# Reading the interface between a minibinder and a phosphoesterase

The starting design is a 64-residue minibinder that lies against a phosphoesterase, using two helices, nearby loops and a strand that pairs with one of the target's own.

Target sequence: MKIGIVSDTHMMIKNMEKTIPYLKECDLIIHAGDNFTDSRYIHSMTNVGIIAVKGNCDFDAVEEEVVFEVANKTIFLCHGDKYGVKYGTNMLEKKATEVDADIVIFGHTHTPFREIKDGVLYINPGSTSLPRGVSYKSFVIMDIEEDDIKIEEIRI

Starting binder: QRKMTPEEALERLSVQQLPNYKSLEDLKEFAEKLKDLKFRYTSPDGEKVIFSLQDMVKYVEENQ

In silico complex, binder last:
């Protein structure tokens, strides 16, 4: 299963256009917020199913977080702003235990992040639009084959 | 502190994710492709409720 992961797109269509050739090849797209409405654009351009959450810059009446299962993995998706992700992953780690997550996907910092902590994979795809702490715009392609998880960071 | 029912959780998730799809037919197509995708809701008392994209399609069909 091939999953596209984007975040912090901030209504910058020119940047999102660069992701479309990769995302259209995915089975599922995940958008970690800022902005939730950018998921409509991405879906319209790819025809790929998308799961999205509200970010801190969003005013839509949508979920701030989602737990779902796909490819025998439990995924916790949030934007990260209410979990203090600018100061570390401690609050995300507590939530991951509460929901038995295998994978945690978040945004908010505009900074790519990938670590395994106590068997849980934490992913921030960075920002397609307004990177912080790195010189590149990015998103992620995740491939799940049985129990194998492969992560590719795509720089744009 | 009212407990949310499985039906209320399904409704909330359906309403919130539907605007990301062009139409009900579009959602049906992805529900066929992503049969193993399941949303999980955990109630305040720790009860876990699971629903699929097919459950969302059925909810939408039954409510317009």
């Amino acid at each position: 299963m091939k999953i596209g992961i984007v975040s912090d797109t901030h209504m910058m269509i020119k940047n999102m256009e660069k992701t479309i050739p990769y995302l259209k090849e995915c089975d599922l797209i995940i958008h970690a917020g800022d902005n939730f409405t950018d998921s409509r654009y991405i879906h319209s351009m790819t025809n790929v199913g998308i799961i999205a959450v509200k970010g801190n810059c969003d005013f839509d009446a949508v979920e701030e977080e989602v737990v779902f299962e796909v490819a025998n993995k439990t995924i916790f998706l949030c934007h990260g702003d209410k979990y203090g992700v600018k100061y570390g992953t401690n609050m995300l780690e507590k939530k991951a235990t509460e929901v038995d997550a295998d994978i945690v996907i978040f945004g908010h910092t505009h900074t790519p992040f990938r670590e395994i902590k106590d068997g849980v994979l934490y992913i921030n795809p960075g920002s397609t639009s307004l990177p912080r702490g790195v010189s590149y715009k990015s998103f992620v392609i995740m491939d799940i084959e049985e129990d194998d998880i492969k992560i590719e960071e795509i720089r744009i | 502190q009212r407990k949310m029912t499985p039906e209320e959780a399904l409704e909330r998730l359906s309403v919130q994710q539907l605007p990301n799809y062009k139409s009900l037919e579009d959602l049906k197509e992805f529900a066929e492709k992503l049969k193993d995708l399941k949303f999980r809701y955990t109630s305040p008392d720790g009860e876990k409720v699971i629903f699929s994209l097919q459950d969302m399609v059925k909810y939408v069909e039954e409510n317009q």

Every structure and outcome here comes from computation, and none has been measured in an experiment.

The binder's first helix lies along target F36, I50 and E63, and its second sits near target H43 and G49. Binder L37 and F39 meet a hydrophobic patch around target I51 and F68, while binder K38 and R40 form backbone hydrogen bonds with target E69 and V67.

Each step makes substitutions in the baseline, the best binder so far, which stays the same unless a variant is said to replace it.

## The second helix and its flanking loops

Step 1. Binder K22 hydrogen-bonds to target N47, and binder D26 to target H43. What do K22D and D26N do together?

Result: Predicted binding is about the same. D22 has no lasting partner and N26 only grazes target N47, so the original hydrogen bonds appear dispensable.

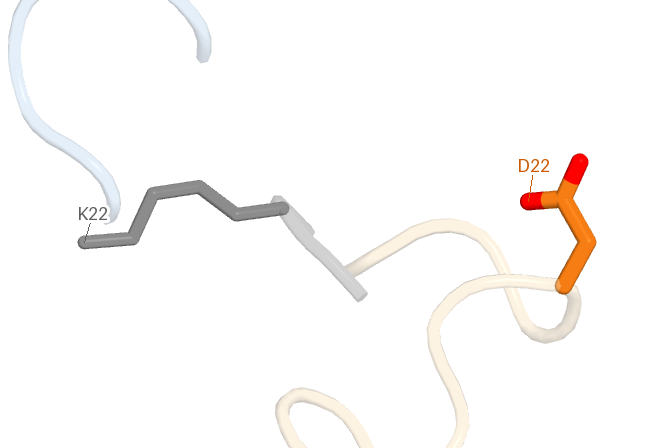
K22D, with the old binder overlaid on the new pose, the old side chain gray and the new one orange; target residues, blue in these close-ups, are too distant to appear. Only one of the repeated predictions is pictured each time, with dashes for its possible hydrogen bonds; a bond that most other predictions lack is treated as absent in the text.

Step 2. Binder L37 rests against target L28, I51 and F68. How does L37H fare?

Result: The substitution is predicted to destabilize the complex severely, and no reliable binding arrangement emerges. A polar imidazole ring probably suits this hydrophobic patch poorly.

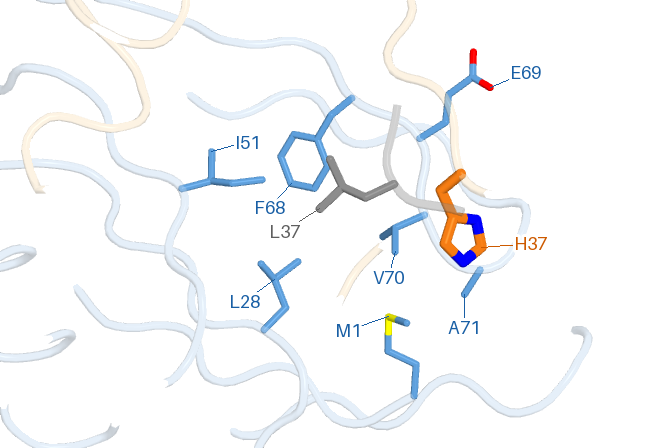
L37H overlaid on the baseline pose, near target L28, I51, F68 and V70.

Step 3. Binder N20 touches target F36 and I50 and hydrogen-bonds to S39. What if N20D is paired with L37V, at the hydrophobic patch?

Result: The modelled interaction holds level. D20 keeps no stable contact, while V37 retains leucine's partners and adds target V70. Binder K33 gains hydrogen bonds to target H43 and N47, which may offset the loss at position 20.

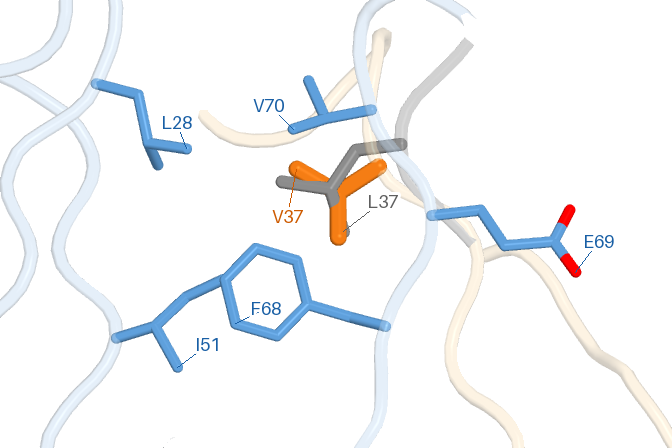
L37V beside target L28, I51, F68 and V70.

Step 4. Binder F30 lies against target G49. What follows from F30I?

Result: Predicted binding hardly changes. The binder shifts, I30 makes no persistent contact, and binder P19 reaches target G49 instead. The phenyl ring seems to contribute little that cannot be replaced.

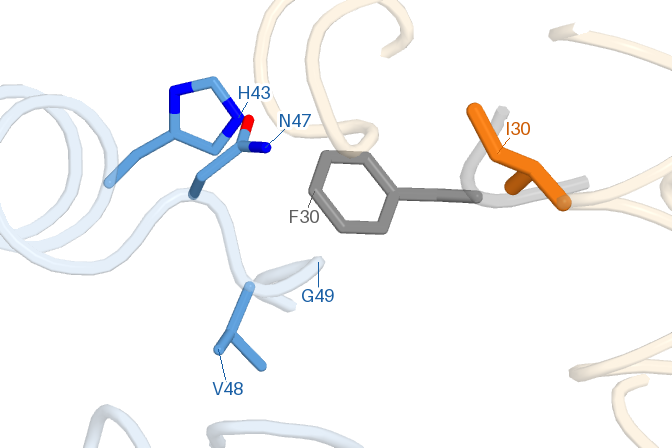
F30I with target H43, N47, V48 and G49.

## The paired strand and its neighbors

Step 5. Binder K38 pairs through its backbone with target E69. What happens when K38M accompanies F30L, at the contact with target G49?

Result: The modelled interaction gets weaker. Both new residues keep the old contacts, although binder Q17 and N20 lose hydrogen bonds to target A52 and S39. Losing a positive charge near the acidic E69 may matter, but the contacts do not single out either substitution.

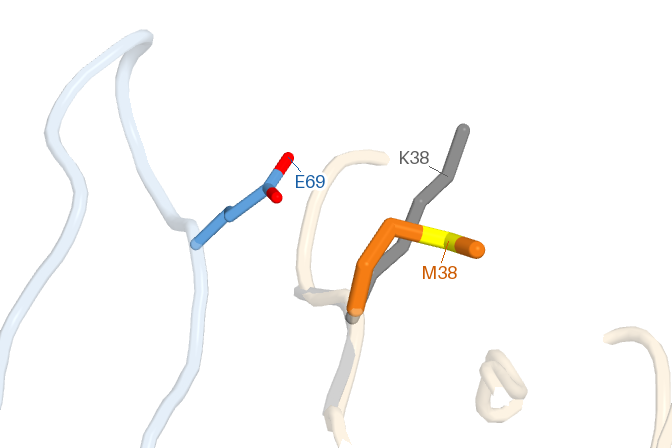
K38M next to target E69.

Step 6. Binder Q17 hydrogen-bonds to the backbone of target A52, and binder F39 sits against target I51, V66 and F68. What is the effect of Q17R with F39A?

Result: The pair is predicted to diminish binding drastically, leaving no dependable pose. Alanine likely leaves a gap in the hydrophobic contact, and arginine brings a positive charge near target R40. Either could be responsible.

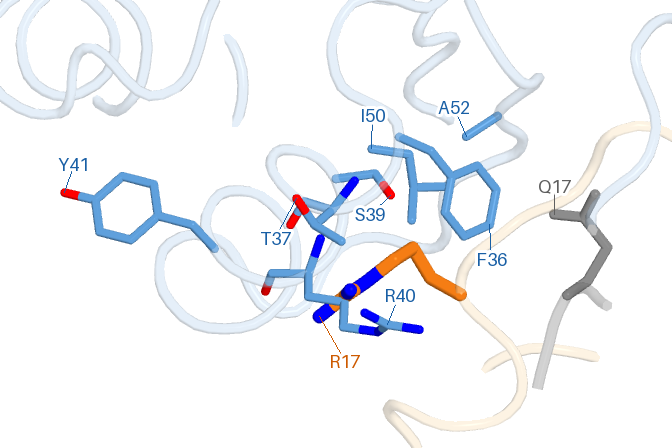
Q17R overlaid on the baseline pose, near target F36, S39, R40 and A52.

Step 7. Besides pairing with and resting on target V67, binder R40 forms a salt bridge with E69 and hydrogen bonds to T74 and the V99 backbone. How does R40E fare with L37V, at the hydrophobic patch?

Result: These substitutions are predicted to destabilize the complex. V37 packs as in step 3, but E40 keeps only the contacts with target V67. Reversing the charge beside target E69 is the likelier cause, though it is not tested alone.

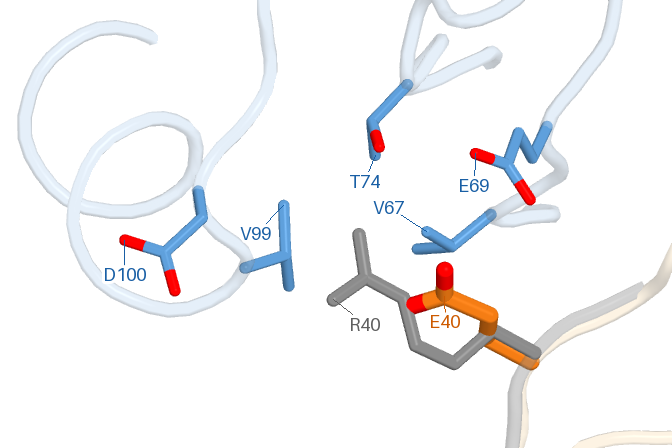
R40E with target V67, E69, T74, V99 and D100.

Step 8. Binder K22 bonds to target N47, and binder L37 covers target L28, I51 and F68. What comes of K22W with L37I?

Result: Predicted binding diminishes. W22 lies against target H43 and G49 and hydrogen-bonds to H43, while I37 touches only target L28 and V70. The lost packing on I51 and F68 may outweigh whatever the tryptophan adds.

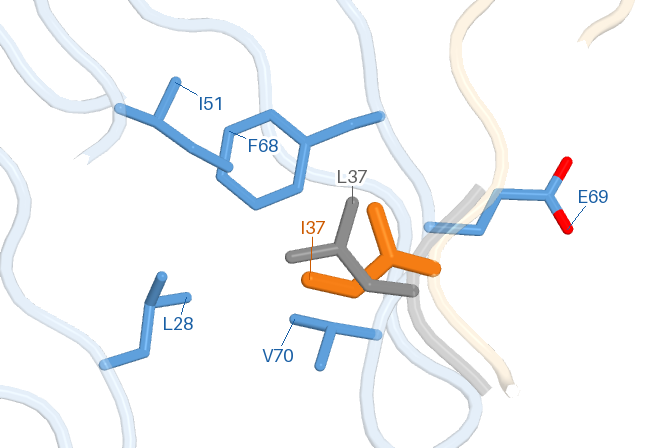
L37I among target L28, I51, F68 and V70.

## Helix contacts and the edges of the site

Step 9. Binder P19 only brushes target R40, and binder D26 hydrogen-bonds to target H43. What do P19A and D26N do?

Result: The modelled interaction gets stronger, and this variant becomes the baseline. A19 settles against target F36 and its backbone hydrogen-bonds to target R40, while N26 lightly touches target H43 and N47. Binder Q16 also gains contacts with target F36 and A52. Removing proline may let the helix seat better, although neither substitution is isolated.

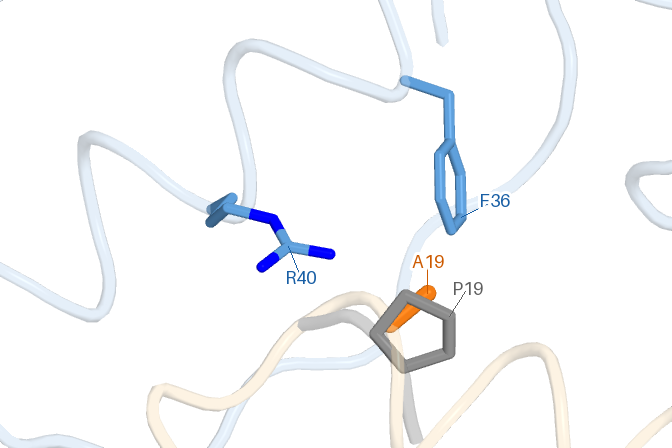
P19A beside target F36 and R40.

Step 10. In this baseline, binder L34 skims target M1, D27 and L28, and binder D36 skims target E69. How do L34V and D36N fare?

Result: The pair is predicted to diminish binding. Both new side chains remain marginal, and binder L37 and K22 lose contact with target V70 and S44, respectively. Other bonds form elsewhere, so the contacts offer no clear explanation.

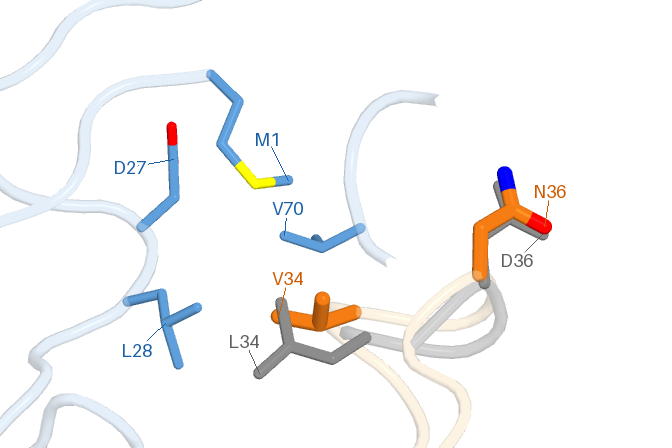
L34V and D36N with target M1, D27, L28 and V70.

Step 11. Binder R2 has no regular partner, and binder L13 just reaches target E63 and V66. What is the effect of R2M with L13F?

Result: The predicted stability of the complex is essentially unchanged. M2 also stays free, and F13 leans on target E63. A charged residue probably offers the ring little useful hydrophobic surface.

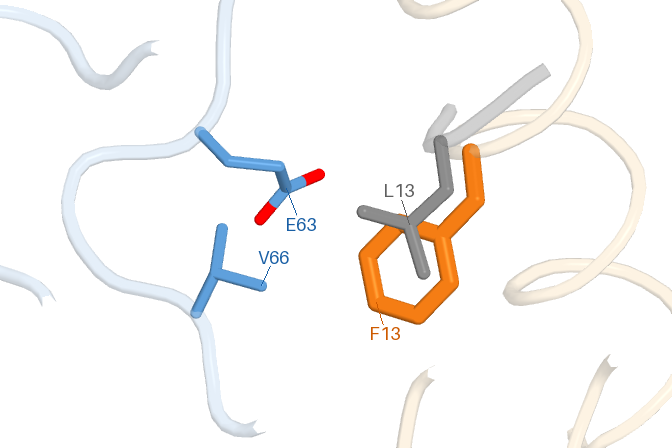
L13F near target E63 and V66.

Step 12. Binder N20 still touches target F36 and I50 and hydrogen-bonds to S39. What happens with N20Y?

Result: The modelled interaction weakens. Y20 spreads across target F36, H43, I50 and A52 and its backbone bonds to H43, but the S39 hydrogen bond is gone. The ring may be too bulky to sit comfortably, despite its wider reach.

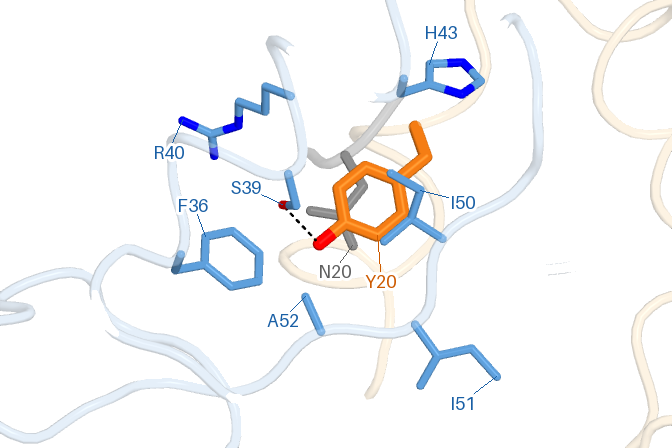
N20Y among target F36, S39, H43, I50 and A52.

Step 13. Binder F30 now lies across target H43, N47, V48 and G49. What does F30H do?

Result: This substitution is predicted to boost binding and is carried into a new baseline. H30 keeps the same packing and adds hydrogen bonds to the side chain of target N47 and the backbones of N47 and G49. Histidine likely suits this loop because its flat ring can also satisfy exposed polar groups.

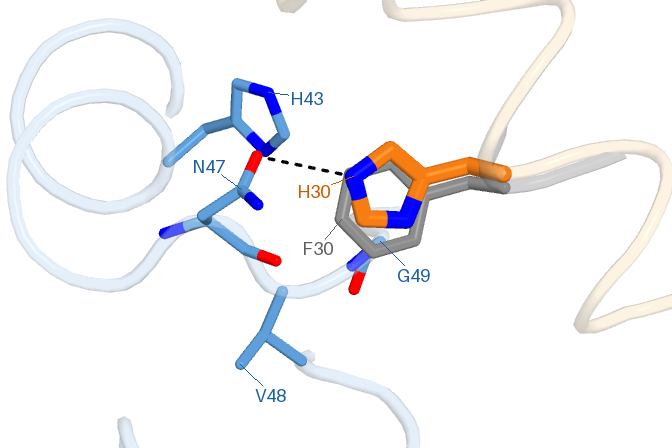
F30H against target H43, N47, V48 and G49.

## The face around target F36 and I50

Step 14. Binder N20 contacts target F36, S39 and I50, while binder H30 packs and hydrogen-bonds along target N47 to G49. What follows from N20G with H30P?

Result: The modelled interaction gets much weaker. The binder moves, and neither new residue holds on to the target. Glycine and proline both tend to disrupt helices, so the loss may reflect backbone changes as well as missing side-chain contacts.

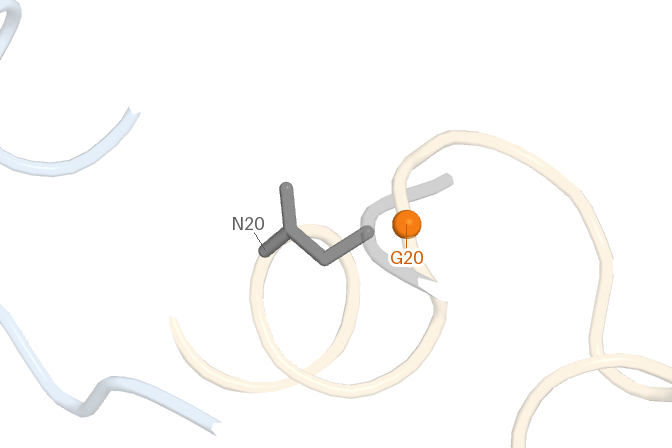
N20G, with the old binder overlaid on the new pose and no target residue near enough to draw.

Step 15. Binder Q16 touches target F36, V62 and E63 and hydrogen-bonds to the backbones of A52 and E63. How does Q16V fare with R2H, at a position that makes no stable contact?

Result: Predicted binding probably diminishes, though this is uncertain. H2 stays unengaged. V16 still touches target F36 and V62, but its side chain cannot hydrogen-bond, and binder R12 loses its salt bridge to target E63. Those polar losses could explain a decline.

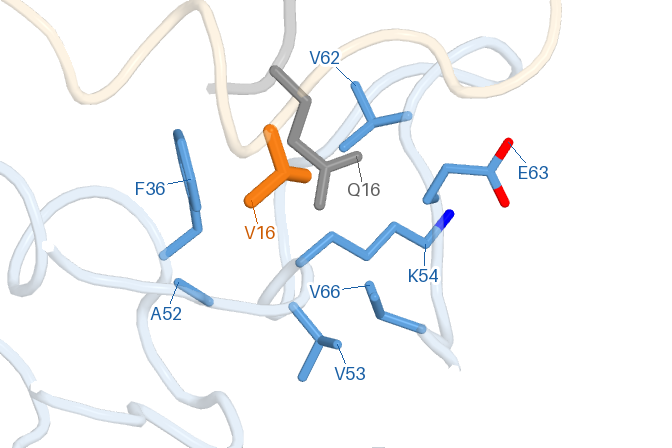
Q16V with target F36, A52, V62 and E63.

Step 16. Binder Y21 rests on target H43 and G49 and hydrogen-bonds to target R40 and the I50 backbone. What if Y21N is combined with Q16H, replacing the glutamine that bridges target A52 and E63?

Result: The combination is predicted to destabilize the complex. The binder changes position, H16 only grazes target I50, I51, A52 and V66, and N21 loses regular contact. The replacements seem unable to reproduce the original anchoring, but their separate effects are unknown.

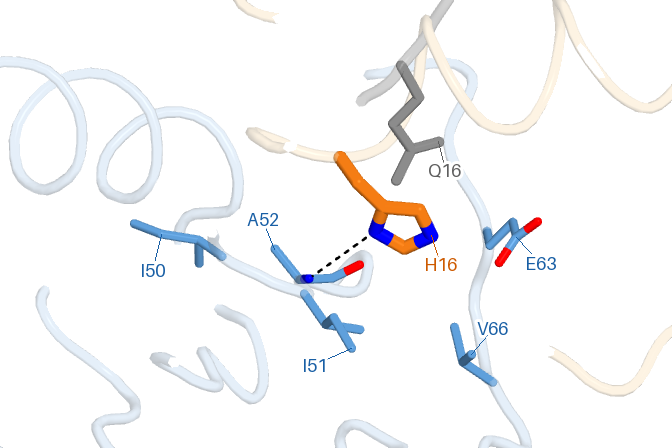
Q16H, with the old binder overlaid on the new pose, near target I50, I51, A52, E63 and V66.

Step 17. Binder N20 sits on target F36 and I50 with a hydrogen bond to S39, and binder D36 brushes target E69 and V70. What do N20L and D36E do?

Result: The modelled interaction strengthens, making this variant the baseline. L20 nestles against target F36, S39, I50 and A52. The longer E36 reaches target M1 and V70 and hydrogen-bonds to the A71 backbone. Leucine plausibly matches its largely nonpolar surroundings, but either substitution could supply the gain.

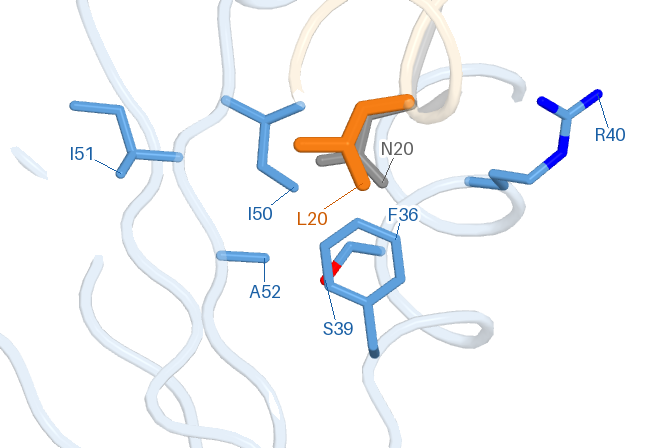
N20L among target F36, S39, I50 and A52.

Step 18. Binder L20 packs against target F36, S39, I50 and A52, and binder K38 pairs with target E69. What comes of L20I with K38I?

Result: Predicted binding falls sharply, and no trustworthy arrangement is found. Isoleucine branches close to the backbone and may fit this helical position poorly, while K38I removes a positive charge near target E69. The two effects cannot be separated.

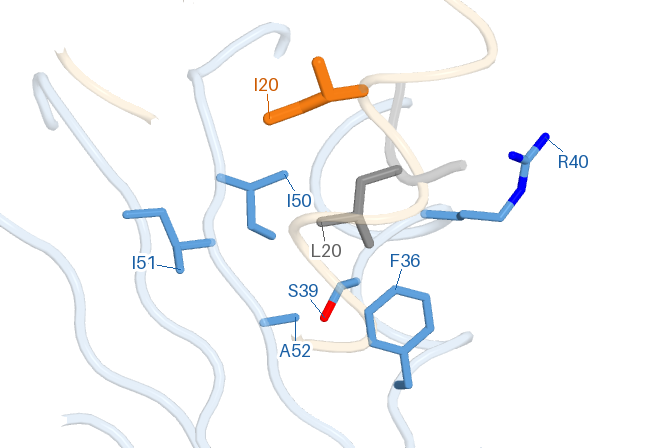
L20I overlaid on the baseline pose, near target F36, S39, I50 and A52.

## What the target asks of a binder

The best design is the baseline from step 17, carrying P19A, N20L, D26N, F30H and D36E. Its interface is modelled with confidence, and it is predicted to bind far more strongly than the starting design.

Final binder: QRKMTPEEALERLSVQQLALYKSLENLKEHAEKLKELKFRYTSPDGEKVIFSLQDMVKYVEENQ

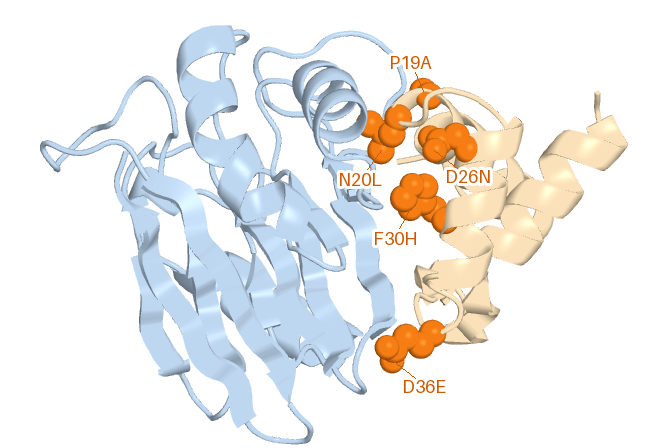
The whole final complex, with the target pale blue, the binder pale orange and side chains that differ from the start as orange spheres.

Along the binder's first helix and the loop after it, the predictions favor glutamine at 16 to reach the backbones of target A52 and E63, and tyrosine at 21 to lie over target H43 and G49. Alanine at 19 and leucine at 20 suit the surface around target F36, although each arrives with a second substitution. The clearest single gain is histidine at binder position 30, which combines ring packing with hydrogen bonds to target N47 and G49.

Around the paired strand, the predictions favor hydrophobic binder residues L37 and F39 against target I51 and F68, with valine apparently tolerated at 37. Binder K38 and R40 maintain the strand pairing and keep positive charge near target E69, while binder E36 reaches the A71 backbone.

The firmest things to avoid in the binder are histidine at 37 and tyrosine at 20, each tested alone. Paired substitutions also caution against shrinking F39, reversing the charge of R40, putting a hydrophobic residue at 38, and placing glycine or isoleucine at 20 or proline at 30.